# Designing a minibinder for Enterocin A Immunity

The target is Enterocin A Immunity, from Lactobacillus.

Target sequence: MEYQEYISLLEAFRLSLTAENDPNIVQIVEQINETVANLKTGKYHAVALTSQLFDVVSLVENLMAFNDLKLNAFQSKVWNKLRDATYQRYTKDGNLLNFIPFP

Starting binder sequence: EEEEEEETDILIFLKFRVFHAMFKAFEEYQEVTELAKETGNEEVEEIAKPLKAILRPFFRLYEFLAKLLKEKQ

Structure prediction before any mutation:
Amino acid sequence: MEYQEYISLLEAFRLSLTAENDPNIVQIVEQINETVANLKTGKYHAVALTSQLFDVVSLVENLMAFNDLKLNAFQSKVWNKLRDATYQRYTKDGNLLNFIPFP
Amino acid sequence: EEEEEEETDILIFLKFRVFHAMFKAFEEYQEVTELAKETGNEEVEEIAKPLKAILRPFFRLYEFLAKLLKEKQ
């Protein structure tokens, strides 16, 4: 159930992007597909799941800062949901992990 | 076996610390670029340049840590 919520956010963002041949978009879609495949294995729990989500967020922000990636209004709305959910997960799980990063 | 698990835990911890710093720096960069865009102020836009320059090593360090973790798995 936890995985399905994040998979749904990732897939929604990917689907908002599939009409593009932009190399930035291709790179993001490839990262999302890899992350979704990893989450579906069920091997990524707790901070490992957060780490997988971070790889997507980091890539998108890197492309925005350095590769002129721009999202339209709909893509931005879906992106913001994914980004916010990822950061909220980090802050809730990470508050106890500041001194002990993993259980 | 114990040494490899400790190395992996350390790398994940560092990746999270780098991600947190990177995420916050990116928020500041976006706020400054939006302010420059809204005001048309060239001096504000010049401030965004060093913020952008600071982001690049954070993103590179994050990518390096992510690659190392992938190789350990």

Nothing here has been measured: all structures and all effects on binding are a model's predictions.

## Polar and aromatic contacts on both helices

What happens when the binder takes two mutations, lysine 15 to glutamine and lysine 52 to tyrosine?

Prediction: The modelled interface deteriorates sharply, and the mutant has no reliable placement. Lys15, on the binder's first helix, makes hydrogen bonds to the target's Ser51 and a salt bridge with its Asp55, a charge pairing that glutamine cannot offer. Lys52, on the second helix, bonds to the backbone of target Ala65 and lies against Phe66. Either loss could matter. The parent sequence, meaning the best design so far, stays in place until a mutant outperforms it.

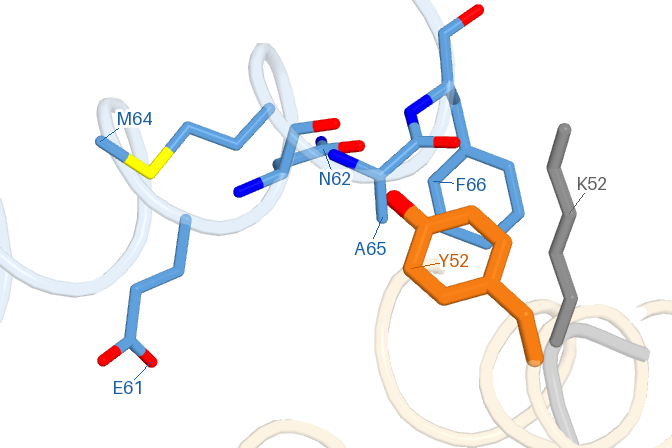
Lysine 52 to tyrosine, laid onto the parent's pose near target Ala65 and Phe66, with the old side chain gray, the new one orange and target residues blue. Each close-up shows one of several predicted models, with close polar atoms joined by dashes; the text follows the consensus of the predictions, so the two can differ.

How does the binder respond to histidine 20 to leucine with phenylalanine 59 to glutamine?

Prediction: Computed affinity falls steeply, again without a dependable pose. On the first helix, His20 rests against the target's Tyr90 and forms a hydrogen bond to it, which leucine's side chain cannot do. On the second, Phe59 covers target Ser58, Glu61, Asn62 and Phe66, a broad surface that a flexible amide probably fills poorly.

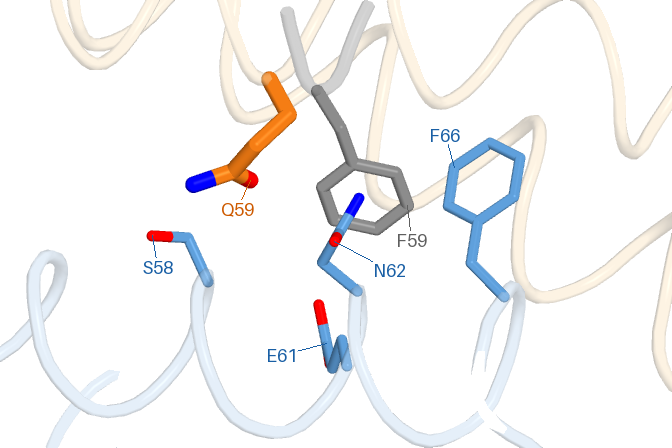
Phenylalanine 59 to glutamine beside target Ser58, Glu61, Asn62 and Phe66.

And what about histidine 20 to aspartate, on its own?

Prediction: The modelled interface improves. The binder's Asp20 still lies against target Tyr90, but its hydrogen bond goes to Tyr87. A carboxylate is a good acceptor for a tyrosine hydroxyl, which may explain the gain. This mutant becomes the parent sequence.

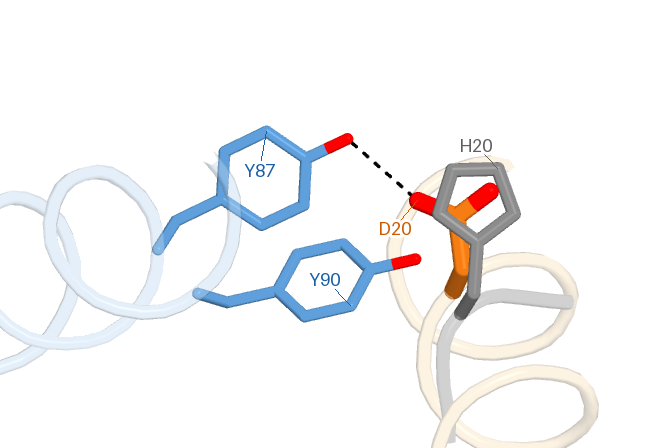
Histidine 20 to aspartate beside target Tyr87 and Tyr90.

What follows from phenylalanine 19 to isoleucine together with phenylalanine 23 to lysine?

Prediction: The pair is predicted to destabilize the complex severely, leaving the binder's position uncertain. These rings sit one turn apart on the first helix, Phe19 against the target's Phe54 and Val57, and Phe23 against its Arg83 and Tyr87. Isoleucine offers less surface and lysine could repel the arginine, though their effects cannot be separated.

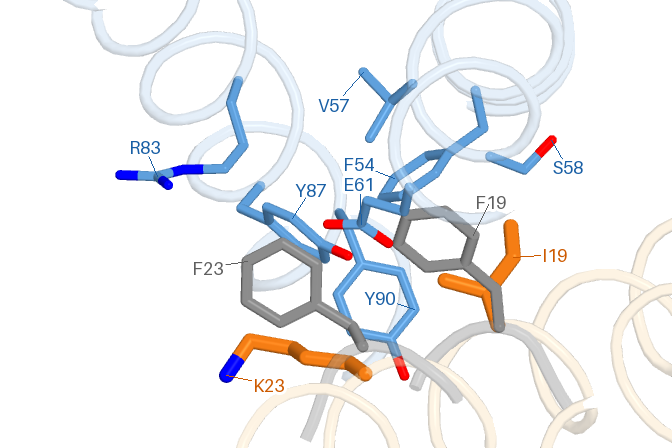
Phenylalanine 19 to isoleucine and phenylalanine 23 to lysine near target Phe54, Val57, Arg83 and Tyr87.

## The target helix from Ser51 to Phe66

Where do leucine 55 to tryptophan and phenylalanine 59 to threonine leave the binder?

Prediction: They are expected to impair binding greatly, and no trustworthy pose emerges. Both original side chains press on the target's Phe66 from the second helix. Tryptophan may crowd that spot, while threonine is probably too short to span the surface that Phe59 covers.

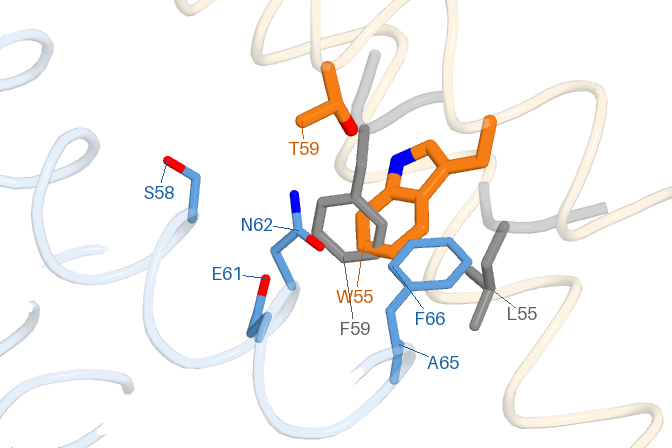
Leucine 55 to tryptophan and phenylalanine 59 to threonine near target Asn62 and Phe66.

What is the effect of tyrosine 62 to phenylalanine?

Prediction: Modelled affinity is essentially unchanged, and the parent sequence is retained. The binder's Tyr62, on the second helix, makes hydrogen bonds to target Asp55 and to the backbone of Phe54 and Asp55. Phenylalanine gives these up but still packs against Phe54, Asp55 and Ser58. The ring seems to matter more than the hydroxyl, perhaps because water bonds to a free hydroxyl about as well as the target does.

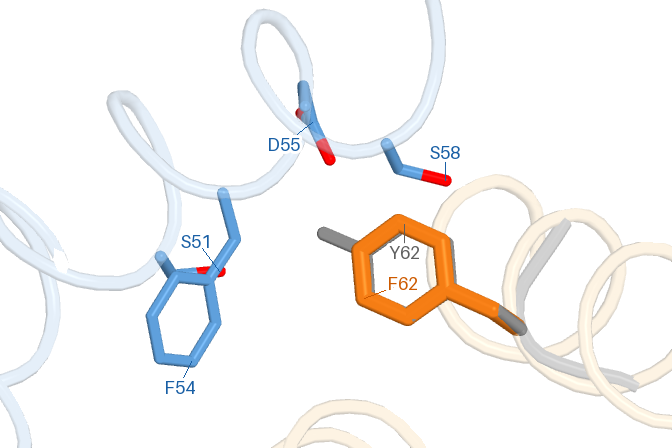
Tyrosine 62 to phenylalanine beside target Phe54, Asp55 and Ser58.

How does lysine 15 to leucine fare by itself?

Prediction: Computed affinity falls. Leucine only grazes the target's Ser51, with neither the hydrogen bond to it nor the salt bridge to Asp55. The binder's Phe16 also leaves Ser51, and its Tyr62 loses its bonds to the target backbone. This polar, acidic patch appears to favor a long, positively charged partner.

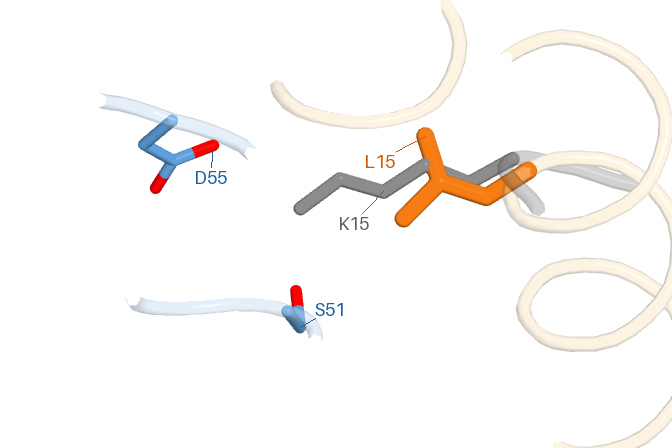
Lysine 15 to leucine beside target Ser51 and Asp55.

## The first helix and its neighbors

What comes of phenylalanine 23 to leucine with glutamate 27 to isoleucine?

Prediction: The modelled interface deteriorates badly. The binder's Leu23 keeps contact with target Tyr87 but no longer reaches Arg83, and its Asp20 switches its hydrogen bond from Tyr87 to Tyr90. Ile27 removes a negative charge near target Glu61 but finds no lasting contact. Any relief from repulsion seems outweighed, possibly by the loss of the ring.

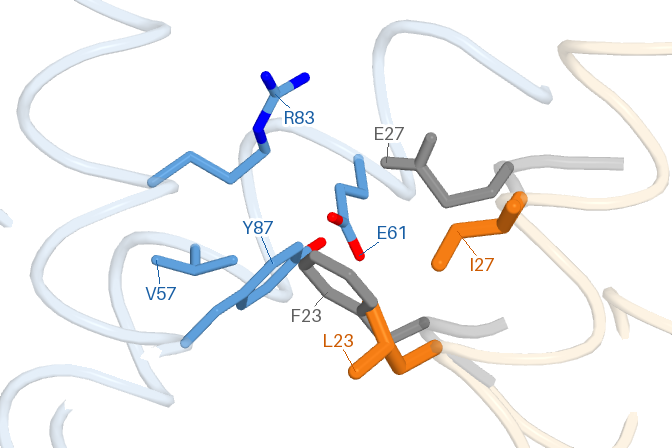
Phenylalanine 23 to leucine and glutamate 27 to isoleucine near target Glu61, Arg83 and Tyr87.

What do arginine 17 to glutamine and tyrosine 29 to tryptophan do together?

Prediction: They are predicted to stabilize the complex. The binder's Arg17 has no steady partner, and Gln17 just brushes target Tyr90 and Leu97, while Phe16 loses contact with Leu97. Trp29 lies on target Ala65, as the tyrosine does. Its larger ring may cover that small nonpolar residue better, but the contacts do not settle which mutation helps. Both enter the parent sequence.

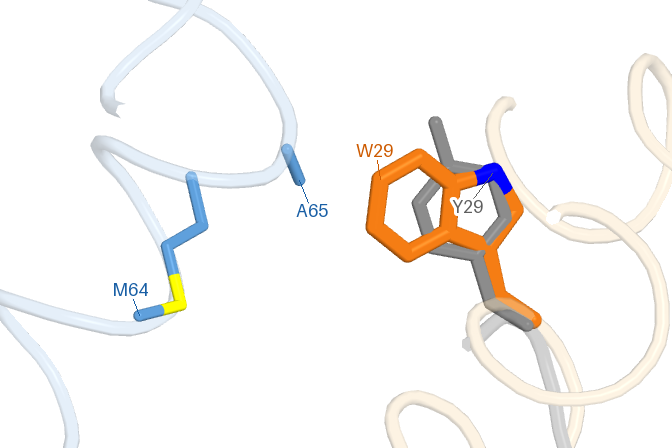
Tyrosine 29 to tryptophan beside target Met64 and Ala65.

How does lysine 24 to glutamate affect the complex?

Prediction: The charge reversal is expected to impair binding. The binder's Lys24 only skims target Tyr87, and Glu24 has no steady contact. Elsewhere, binder Lys15 and Trp29 gain packing, while binder Lys37 comes near the like-charged target Lys70. These small shifts explain little; one possibility is repulsion between Glu24 and the binder's own Asp20, a turn away.

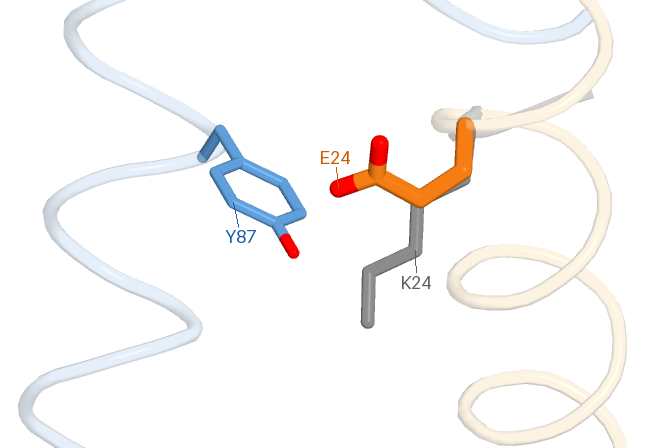
Lysine 24 to glutamate near target Tyr87.

What results from phenylalanine 19 to tyrosine plus lysine 52 to glutamate?

Prediction: Modelled affinity falls. The binder's Tyr19 keeps target Phe54 and Val57, reaches Tyr87 and adds a hydrogen bond to Glu61. Glu52 stays against target Phe66 but cannot donate the bond that lysine makes to the Ala65 backbone. Binder Asp20 also trades Tyr87 for Tyr90, and binder Met22 leaves target Ser58. A new hydrogen bond does not guarantee a net gain.

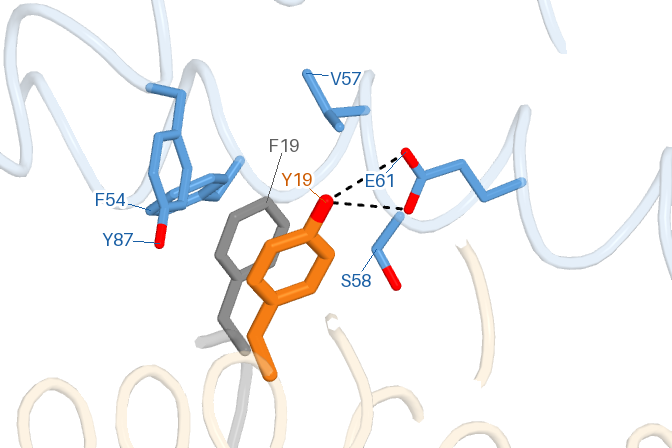
Phenylalanine 19 to tyrosine near target Phe54, Val57, Glu61 and Tyr87.

What if lysine 15 to leucine is combined with phenylalanine 23 to tyrosine?

Prediction: The combination is predicted to destabilize the complex strongly. The binder's Leu15 again forfeits the bonds to target Ser51 and Asp55. Tyr23 retains the packing on target Arg83 and Tyr87 and adds a backbone hydrogen bond with Arg83, while binder Glu63 loses its bond to target Asn62. The drop exceeds that for Leu15 alone, so tyrosine may add a cost, although the parent sequence differs between the two tests.

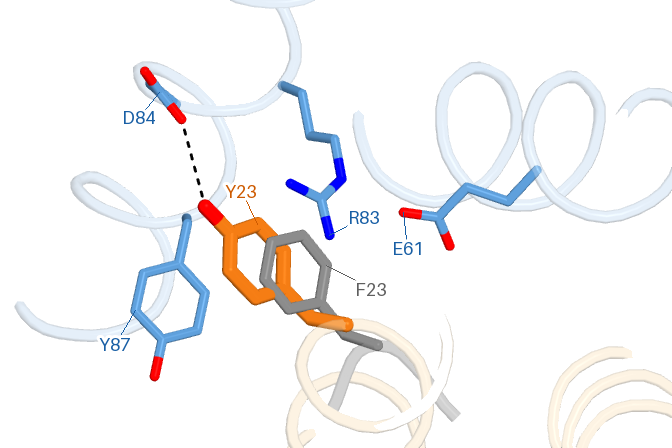
Phenylalanine 23 to tyrosine near target Arg83 and Tyr87.

How does the binder take phenylalanine 23 to asparagine with glutamate 27 to leucine?

Prediction: The modelled interface deteriorates. Asn23 makes only glancing contact with target Glu61 and Tyr87. In this parent sequence Glu27 forms a salt bridge with target Arg83, which Leu27 hardly reaches. The arginine thus loses both a ring and a countercharge, and either may account for the decline.

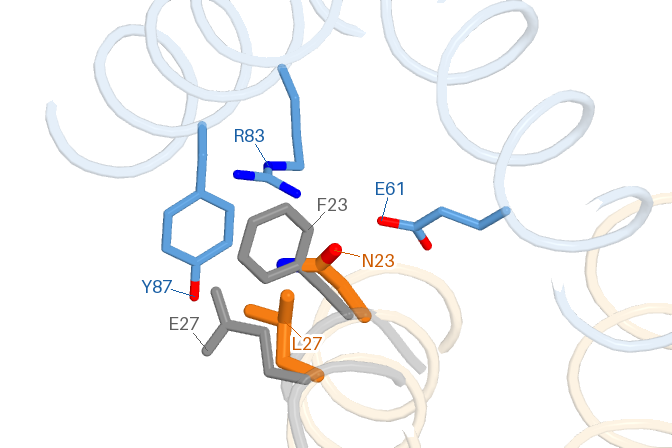
Phenylalanine 23 to asparagine and glutamate 27 to leucine near target Glu61, Arg83 and Tyr87.

What about phenylalanine 23 to leucine alongside leucine 69 to phenylalanine?

Prediction: Computed affinity falls a long way. Position 69, on the binder's second helix, has no stable target contact either way, although binder Gln73 now meets target Tyr44. Leu23 again misses target Arg83, and binder Asp20 again loses its bond to Tyr87. The repeated pattern casts suspicion on Leu23. Size alone is an incomplete explanation, since the Asn23 mutant suffers less.

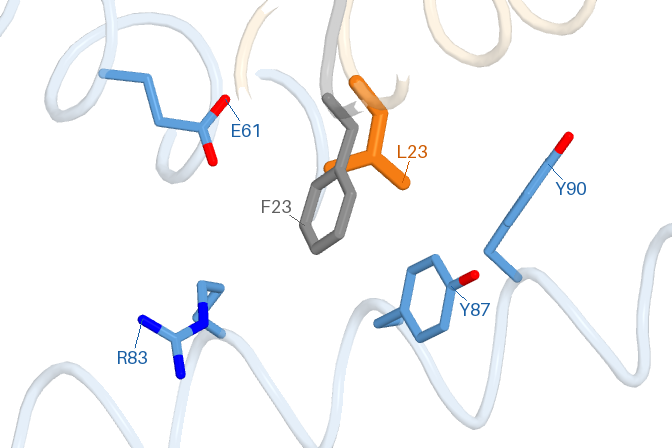
Phenylalanine 23 to leucine near target Arg83 and Tyr87.

What does phenylalanine 26 to leucine do as a single mutation?

Prediction: It is predicted to impair binding severely. The binder's Phe26 spans target Glu61 and Met64, whereas leucine keeps only Glu61. Binder Phe59 also loses target Ser58, and extra packing by binder Lys15 and Phe16 does not compensate. Being hydrophobic is apparently not enough here; the site seems to need the ring's reach.

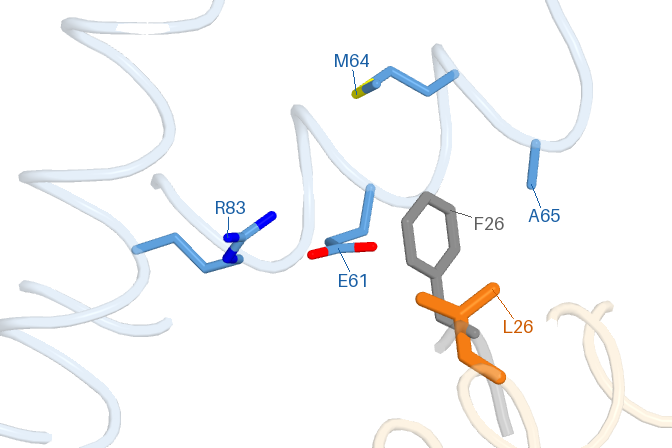
Phenylalanine 26 to leucine beside target Glu61 and Met64.

## Across the two-helix binding face

What happens with aspartate 20 to serine and leucine 55 to alanine?

Prediction: The modelled interface deteriorates markedly. The binder's Ser20 stays against target Tyr90 and bonds to it instead of Tyr87. Ala55 scarcely reaches target Phe66, where leucine packs. The mutant gives up both a charged acceptor and nonpolar cover, and either could underlie the loss.

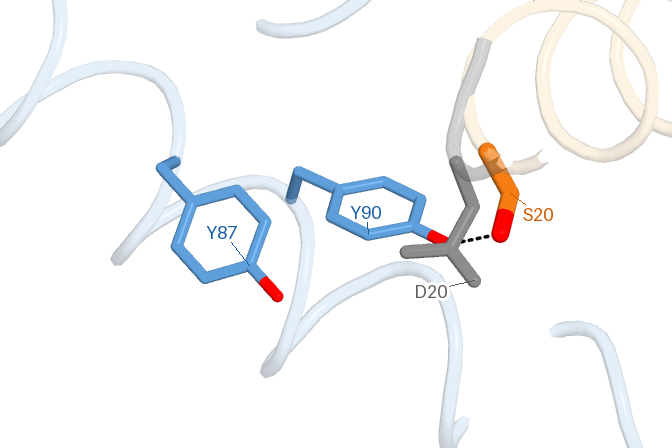
Aspartate 20 to serine beside target Tyr87 and Tyr90.

Where do phenylalanine 26 to tryptophan and phenylalanine 59 to glutamate lead?

Prediction: Expected affinity falls drastically, and the binder has no convincing pose. Both original rings lie against the target's Glu61. Glu59 would bring a like charge beside it, and Trp26 may be too bulky next to target Met64. Every mutant replacing Phe59 has lost its pose, though always with a second mutation present.

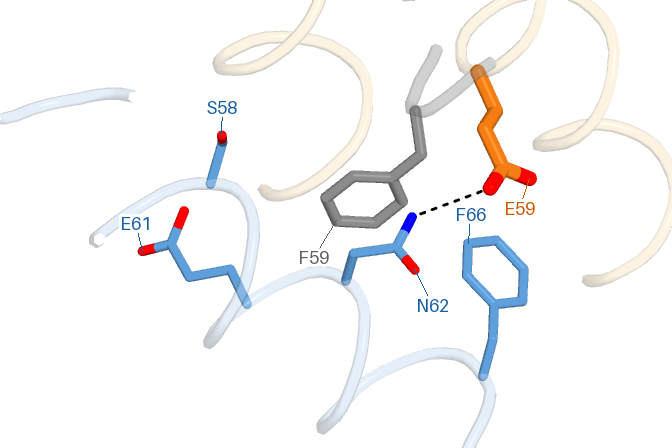
Phenylalanine 59 to glutamate beside target Ser58, Glu61, Asn62 and Phe66.

What is the outcome of isoleucine 12 to leucine with tyrosine 62 to aspartate?

Prediction: These are predicted to destabilize the complex greatly. On the first helix, Ile12 only brushes target Leu96, while Leu12 packs against Val47. Asp62 bonds to target Ser58 but loses the ring's packing and sets a negative charge by Asp55; binder Lys15 and Glu63 lose hydrogen bonds too. Since phenylalanine is tolerated at 62, the missing ring and the repulsion are plausible causes.

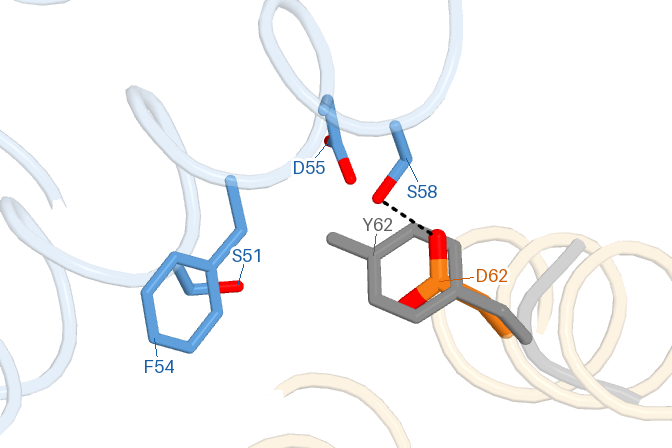
Tyrosine 62 to aspartate beside target Phe54, Asp55 and Ser58.

How do phenylalanine 16 to glycine and proline 50 to alanine play out?

Prediction: The modelled interface improves. The binder's Phe16 contacts target Val47, Thr50, Ser51, Phe54, Tyr90 and Leu96, whereas glycine only grazes Phe54 and Tyr90. Yet binder Ile12 gains packing on target Ala48, and Lys15 on Ser51. Position 50 has no steady target contact either way. Removing the ring may let the first helix settle closer, or replacing proline may steady the second; neither is tested alone. Both mutations are kept.

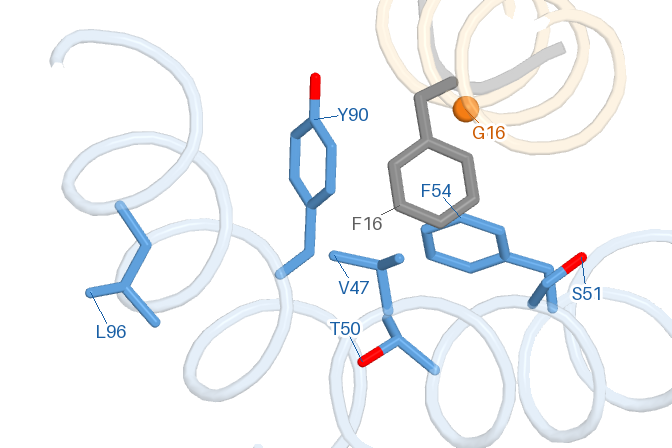
Phenylalanine 16 to glycine near target Val47, Ser51, Phe54 and Tyr90.

## What the target asks of a binder

That mutant is the best design overall, with a confidently modelled interface and predicted binding far better than at the start. It carries phenylalanine 16 to glycine, arginine 17 to glutamine, histidine 20 to aspartate, tyrosine 29 to tryptophan and proline 50 to alanine.

Final binder sequence: EEEEEEETDILIFLKGQVFDAMFKAFEEWQEVTELAKETGNEEVEEIAKALKAILRPFFRLYEFLAKLLKEKQ

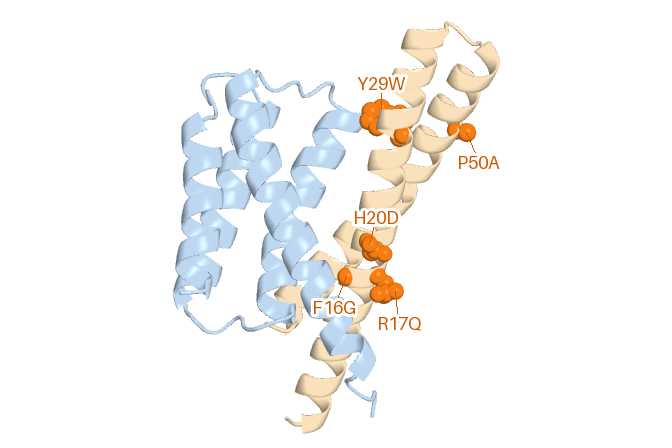
The whole final complex, with the target pale blue, the binder pale orange and the side chains that differ from the start as orange spheres.

The predictions favor a binder with an aromatic face: Phe19 on target Phe54 and Val57, Phe23 on Arg83 and Tyr87, Phe26 on Glu61 and Met64, and Phe59 from Ser58 to Phe66. Only Phe26 among these is tested alone. Binder position 62 accepts tyrosine or phenylalanine, and Leu55 adds nonpolar cover on target Phe66.

Among polar contacts, they favor binder Lys15 at target Ser51 and Asp55, and binder Asp20 at Tyr87. Keeping Lys24 is also favored and, less certainly, Lys52 at the target's Ala65 backbone. Gln17 with Trp29, and Gly16 with Ala50, are supported only as pairs.

They weigh against shrinking the rings at 23, 26, 59 and 62, and against acidic side chains facing target Asp55 or Glu61. Bulk is not always needed, however: the best design does without a side chain at binder position 16.